Mutations in a nanobody modelled against a NUDIX hydrolase

The target was a NUDIX hydrolase from Propionibacteriales. Its sequence, possibly one domain of the protein, was: MVTWDMFGGGESVGVLALTPERRVVCVRQFRPGPDRVVLNIPGGFVEPGETPEQAGVRELTEETGYVSDDLTHVATAMSASSTSRRHVVIARDAQPLGSQRLDEYEDCEPVVLDVAEVRAELRAGRMTGNELVYLALDHAHLL

The starting nanobody was: QVQLQESGGGLVQAGGSLRLSCAASGNISRFYVLGWYRQAPGKEREFVAAIITDGLTEYADSVKGRFTISRDNAKNTVYLQMNSLKPEDTAVYYCASIALGYWGQGTQVTVSS

A model of the two together, with the target as the first chain:
């Protein structure tokens, strides 16, 4: 078990992954019970020795099966109440590795949305990690 | 300006092993993700394995437990160790960086029964 403090105060990454068509690769989590769908961008813990870009591509691939070789660390958000650092990475030209393997994670599935759809979900409060998503969209000039 | 060159293919008996190599050359920057794909005659190209950065590997279900992907960053080379080969593994194997659109020329693997 790994705690937030084992690696120098806890670092995480969120990834705005854009397809060549400038659509956004998101993760939809299905929870038991009606109306329990949560939308987020890929992300997770930064491991020892990783840069934000390396953690970003790893998390993108683990959660969605999409890959990119064009990743840029564009921002770091900090919490006033902790030493946690939340990195924002933009991944461009994101593409799937294959068609069939992405459907096997039962409570998490990738979904590709237009930027307008992402912005609508943010405005409706149905997307988690919204601070990082807005920062990424701003840096990508998509607001 | 980046080239991917596969080697190590050939004819092997079922149950045997082969190791494929993919060397990257040219105006190379870092590849975060390199992978292997294969295409059998009359079939669509399919994913086999990928290595993401230095730590994460992904495999097609049909090859899990038999194939192992690895990389040597100092040599810009990715390897595919193929064990317990079956006739259905017969295909042309391609090394690729899908996100950047670079593909190798392919190397033939033929598994006889």
């Amino acid at each position: 078990m790994v705690t937030w403090d084992m690696f120098g105060g806890g670092e995480s990454v969120g990834v705005l992954a854009l397809t060549p068509e400038r659509r956004v690769v998101c993760v939809r989590q299905f929870r038991p019970g009606p109306d329990r769908v949560v939308l987020n961008i890929p992300g997770g813990f930064v491991e020892p020795g990783e840069t934000p870009e390396q953690a970003g591509v790893r998390e993108l691939t683990e959660e969605t099966g999409y890959v990119s070789d064009d990743l840029t660390h564009v921002a770091t958000a900090m919490s006033a109440s902790s030493t946690s650092r939340r990195h924002v990475v933009i991944a461009r030209d994101a593409q799937p590795l294959g068609s069939q393997r992405l459907d096997e994670y039962e409570d998490c599935e990738p979904v590709v949305l237009d930027v307008a759809e992402v912005r609508a979900e943010l405005r409706a409060g149905r997307m988690t990690g919204n601070e990082l998503v807005y920062l990424a969209l701003d840096h990508a000039h998509l607001l | 300006q980046v080239q991917l060159q596969e080697s190590g293919g050939g004819l092997v008996q079922a149950g045997g092993s082969l190791r494929l190599s993919c060397a990257a050359s040219g105006n190379i920057s870092r590849f975060y993700v390199l992978g292997w794909y294969r295409q059998a005659p009359g079939k669509e190209r399919e994913f086999v394995a990928a290595i993401i950065t230095d730590g994460l590997t992904e495999y097609a279900d049909s090859v899990k437990g038999r194939f192992t992907i690895s990389r040597d960053n100092a040599k810009n080379t990715v390897y595919l160790q193929m064990n317990s080969l079956k006739p259905e593994d017969t295909a042309v194997y391609y090394c690729a960086s899908i996100a950047l659109g670079y593909w190798g020329q392919g190397t033939q693997v033929t598994v006889s029964s």

The site comprised a helix carrying Gln54, Val57, Thr61 and Glu62, the loops on either side of it, and a further loop around Leu97. Numbering runs sequentially along each chain and follows no antibody scheme. All structures and binding outcomes were computed, and none was measured.

1. The first variant was D54V/L100R. Binder Asp54, in CDR2, had no stable contact, while Leu100, in CDR3, lay against target Asp69. In a word, predicted binding was better, and by a large margin. Val54 made no lasting contact either, but Arg100 kept the packing and added a salt bridge to Asp69. A positive charge plausibly suited this carboxylate, though the pair could not apportion credit. Both mutations were carried forward.

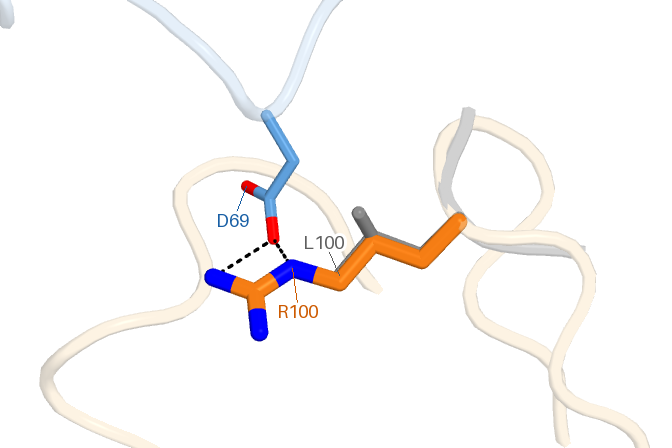
L100R beside target Asp69, with the old side chain gray, the new one orange and the target blue. The close-ups each come from a single predicted structure, whose polar contacts are dashed; some don't hold up in repeat predictions, and the text doesn't count them.

2. T53S/L56K altered CDR2, where Thr53 rested on target Gln54 and Leu56 on target Arg58, Thr61 and Glu62. The predicted outcome was no real change in binding. Ser53 hydrogen-bonded to the Gln54 backbone, and Lys56 formed a salt bridge with Glu62 but left Thr61. New polar contacts may simply have offset lost packing. Neither mutation was kept.

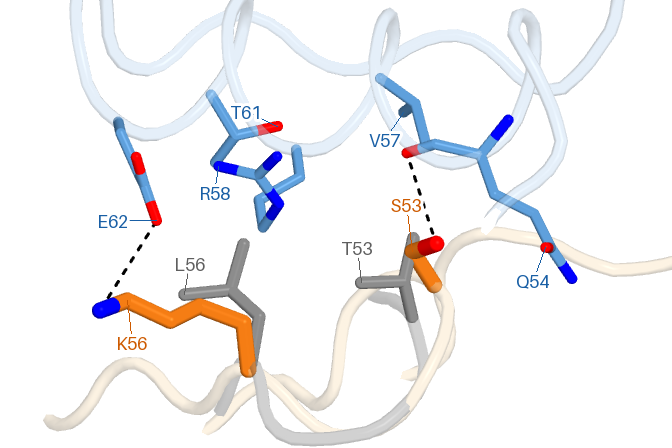
T53S/L56K with target Gln54, Val57, Arg58, Thr61 and Glu62.

3. R30S/G55R replaced a CDR1 arginine and a CDR2 glycine, neither in steady contact with the target. With these swapped in, the nanobody was predicted to bind more strongly. Ser30 stayed clear of the interface, whereas Arg55 formed a salt bridge with target Glu50 and a hydrogen bond to the Pro48 backbone. Reaching this acidic loop was the likelier explanation, although G55R was not tested alone. Both mutations joined the best design so far.

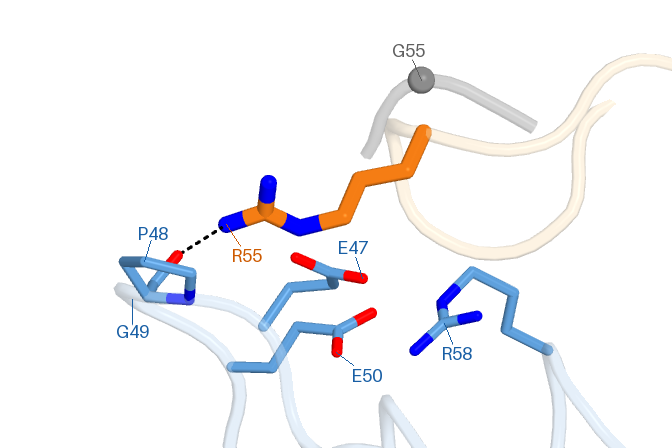
G55R with target Glu47, Pro48, Gly49, Glu50 and Arg58.

4. T53K/I98M changed Thr53, which lay on target Gln54, and Ile98 in CDR3, which only grazed target Val67, Gln95 and Leu97. Predicted recognition of the target was far poorer than in the best design so far. The variant could not be placed with confidence, so no contacts explained the loss or assigned it to either mutation. It was discarded.

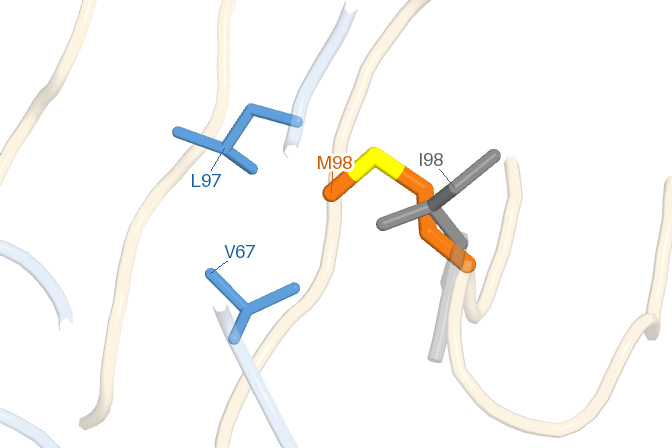
I98M near target Val67 and Leu97.

5. L56R replaced the leucine lying across target Arg58, Thr61 and Glu62. In predicted binding, it roughly matched the best design so far. Like lysine earlier, Arg56 paired with Glu62 and gave up Thr61, while neighboring Arg55 lost its salt bridge to target Glu50. One ion pair had apparently been traded for another, and Leu56 was retained.

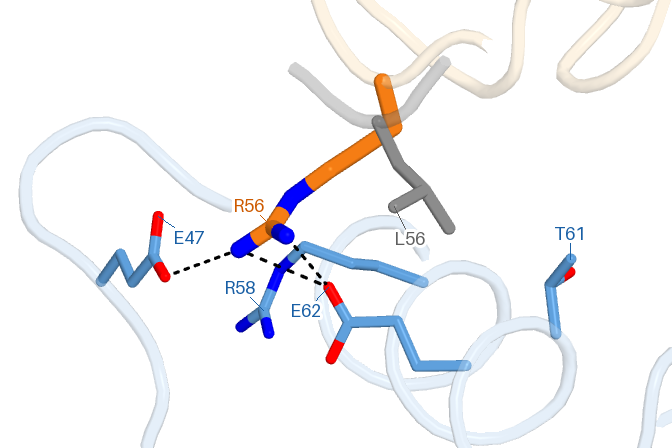
L56R with target Glu47, Arg58, Thr61 and Glu62.

6. Y32S/I98L combined a change at the lightly engaged Ile98 with one at Tyr32, in CDR1, which covered target Gln54, Val57, Asp69 and Leu71 and hydrogen-bonded to Asp69 through its backbone. The computed verdict was strongly detrimental. Leu98 packed on target Leu97, but Ser32 touched only Asp69, and the backbone hydrogen bonds from binder positions 32 and 33 disappeared. Serine was probably too small to replace the ring, though I98L may have contributed. Both were dropped.

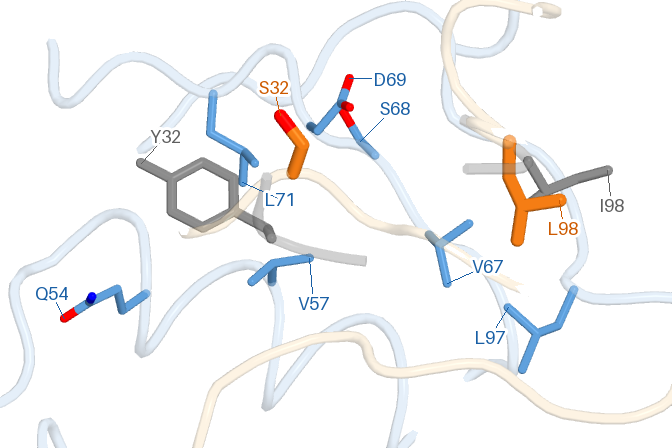
Y32S/I98L with target Gln54, Val57, Asp69, Leu71 and Leu97.

7. Y32I/E58D replaced the same broadly packed tyrosine and shortened Glu58, in CDR2, which rested on target Leu97. Put briefly, predicted binding was much worse. Asp58 gained a hydrogen bond to target Ser99 and a salt bridge to Arg101, but Ile32 reached only Asp69. Binder Tyr37 also lost its hydrogen bond to the Leu97 backbone, and Arg55 its salt bridge to Glu50. A branched hydrophobe seemed no substitute for the ring, although either mutation could have disturbed the fit. Neither was retained.

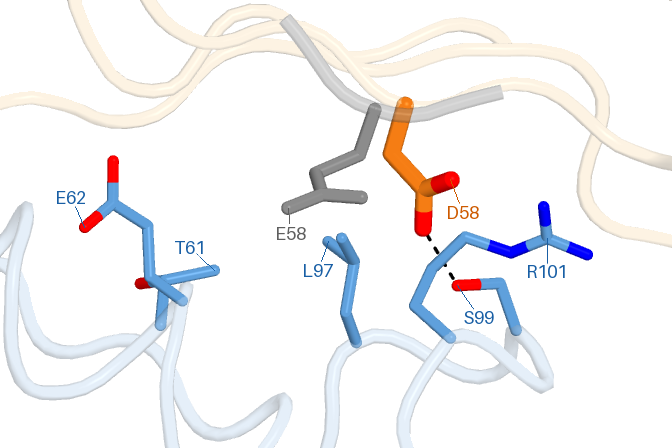
E58D with target Thr61, Glu62, Leu97, Ser99 and Arg101.

8. T53D/I98V revisited Thr53, against target Gln54, and Ile98, at the fringe of target Val67, Gln95 and Leu97. The modelled outcome was essentially unchanged binding. Asp53 kept the packing and added a hydrogen bond to Gln54, Val98 remained marginal, and Arg55 lost its hydrogen bond to the target Pro48 backbone. Both positions appeared to tolerate these compact residues, but the variant was not adopted.

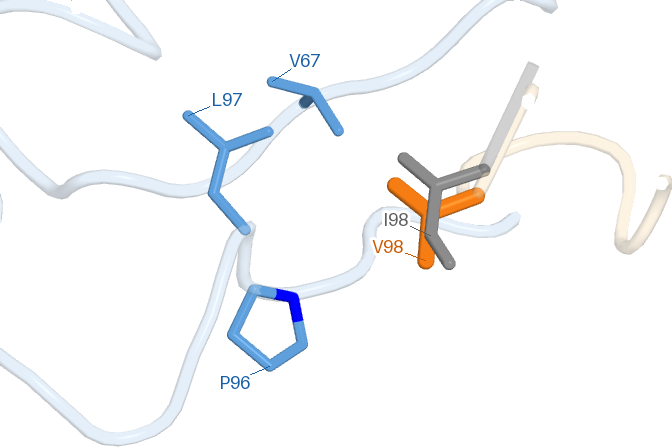
I98V near target Val67, Pro96 and Leu97.

9. R55E reversed the charge of the residue that engaged target Glu50 and the Pro48 backbone. This swap gave a far weaker predicted binder. Glu55 held no stable contact, presumably because a carboxylate could not donate the hydrogen bond and was repelled by the loop's glutamates. Arg55 stayed.

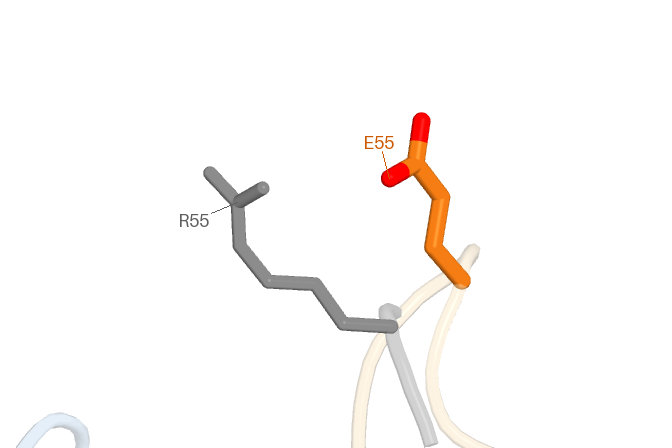
R55E, with the old binder laid onto the new pose and no target residue close enough to draw.

10. Y32N/A99N put asparagine in place of Tyr32, which spanned target Gln54, Val57, Asp69 and Leu71, and of Ala99, in CDR3, which sat against target Ser68 and Asp69. Modelled recognition fell far below that of the best design so far. Asn99 hydrogen-bonded to the backbone of target Val67, Asp69 and Asp93, but Asn32 scarcely reached Asp69. The added bonds probably could not repay the lost aromatic packing, and Asn99 may itself have fitted poorly. Both were rejected.

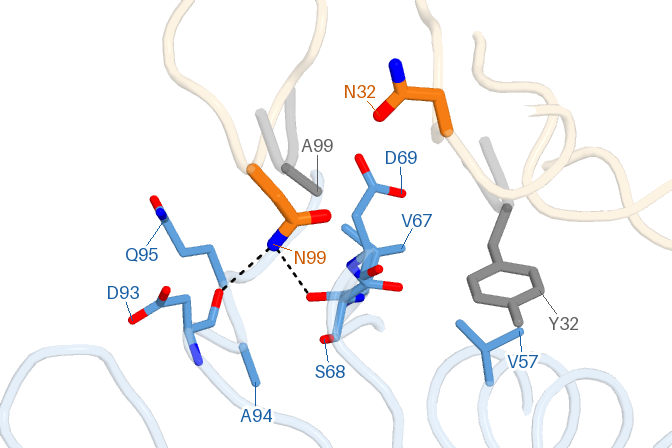
Y32N/A99N with target Val57, Val67, Ser68, Asp69 and Asp93.

11. I52N changed the CDR2 isoleucine that packed against Val57 and Thr61 on the target helix. It was predicted to underperform the best design so far by a wide margin. No reliable pose emerged, leaving the reason uncertain, but a polar amide would be expected to suit this largely nonpolar patch poorly. Ile52 was kept.

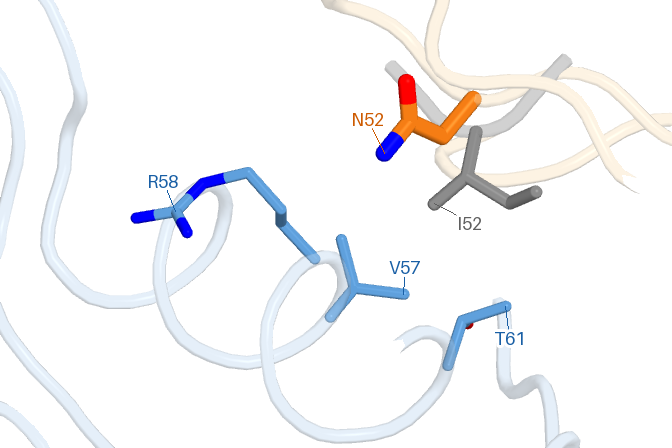
I52N with target Val57, Arg58 and Thr61.

12. R100L restored the original leucine in place of the arginine that packed and paired with target Asp69. The predicted verdict was heavily detrimental. Leu100 still touched Asp69 but could form no salt bridge, and a new hydrogen bond from binder Ser97 to Asp69 did not compensate. This reversion isolated the value of Arg100, most likely its charge, and the arginine remained.

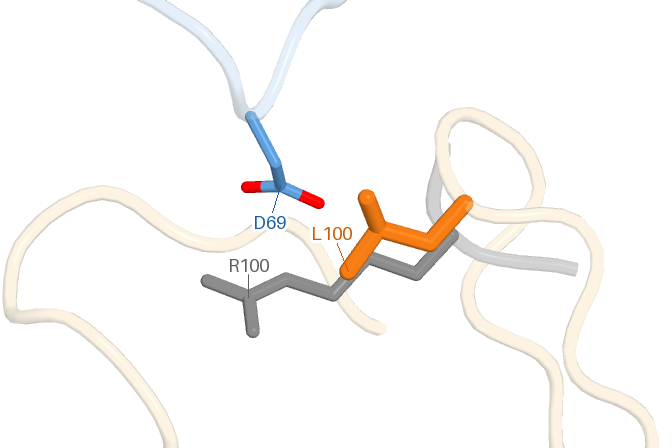
R100L beside target Asp69.

13. V33K replaced a CDR1 valine that lay on target Val67 and made a backbone hydrogen bond to Asp69. In short, computed binding was far worse. With no dependable pose, the cause could only be inferred: a long, charged side chain may not have fitted against Val67, even with an aspartate nearby. Val33 was retained.

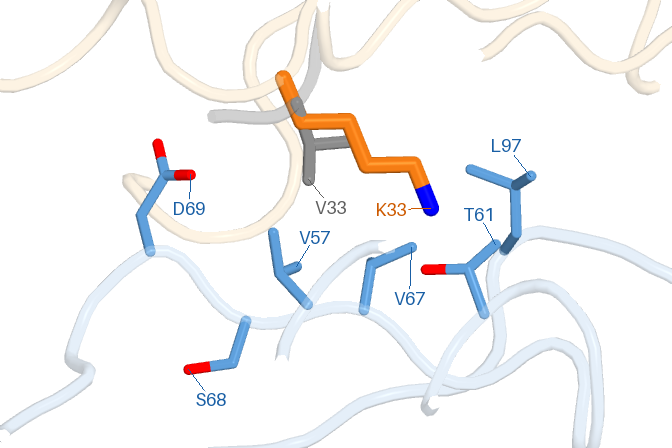
V33K laid onto the earlier design's pose, with target Val57, Thr61, Val67, Asp69 and Leu97.

14. V54D returned the starting aspartate to a CDR2 position where valine had no steady contact. The predicted outcome was a gain in binding. Asp54 made no stable contact either, but adjacent Arg55 acquired a second salt bridge, to target Glu47. The aspartate may have acted indirectly by orienting its neighbor. It was carried forward, and the result suggested that the first variant had owed its gain to L100R.

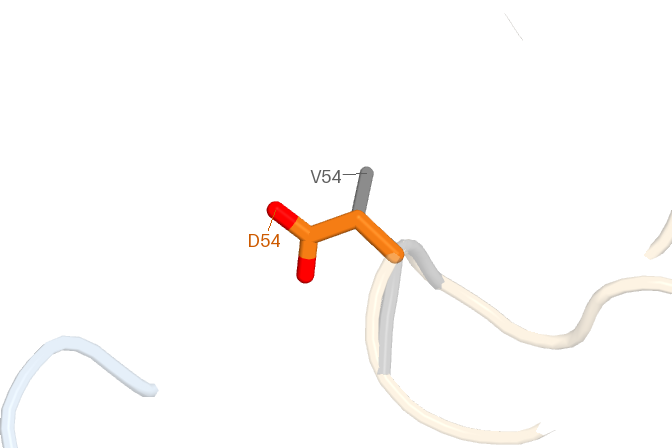
V54D, with no target residue close enough to draw.

15. A99K lengthened the alanine that sat against target Ser68 and Asp69. With lysine swapped in, the nanobody was expected to bind far more weakly. Lys99 left Ser68, touched target Val67, Asp69 and Asp93, and hydrogen-bonded to Gln95 and the Asp93 backbone. These contacts did not explain the loss, although crowding or partial burial of the charge was possible. Ala99 was kept.

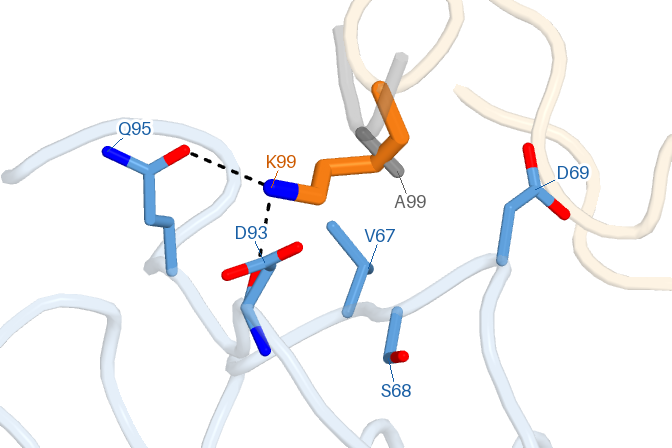
A99K with target Val67, Ser68, Asp69, Asp93 and Gln95.

The best design overall was variant 14, which differed from the start by R30S/G55R/L100R. It had a confidently modelled interface and was predicted to bind far better than the starting nanobody. Its sequence was: QVQLQESGGGLVQAGGSLRLSCAASGNISSFYVLGWYRQAPGKEREFVAAIITDRLTEYADSVKGRFTISRDNAKNTVYLQMNSLKPEDTAVYYCASIARGYWGQGTQVTVSS

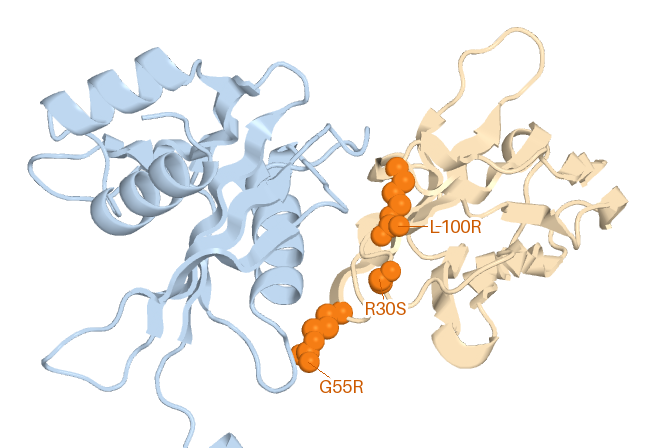
The final complex, with the target pale blue, the binder pale orange and side chains that differ from the start as orange spheres.

The predictions favored a closely packed core flanked by positive charges. In the core, they favored the large aromatic Tyr32 over target Gln54, Val57 and Leu71, and the nonpolar Val33 and Ile52 against target Val67 and the helix, with the backbone of binder residues 32 and 33 bonded to Asp69. Binder Tyr37, Phe47, Ala50 and Glu58 surrounded target Leu97, although none was varied alone. On the flanks, the predictions favored Arg100 against target Asp69 and Arg55 against Glu47 and Glu50, with aspartate rather than valine at binder position 54. Position 56 accepted leucine or a basic residue, and position 99 fared best as a small alanine. They disfavored an acid at 55, leucine at 100, asparagine at 52, lysine at 33 or 99, and every variant lacking Tyr32, though each of those carried a second mutation. Extra hydrogen bonds or salt bridges brought no predicted gain where existing contacts were given up for them.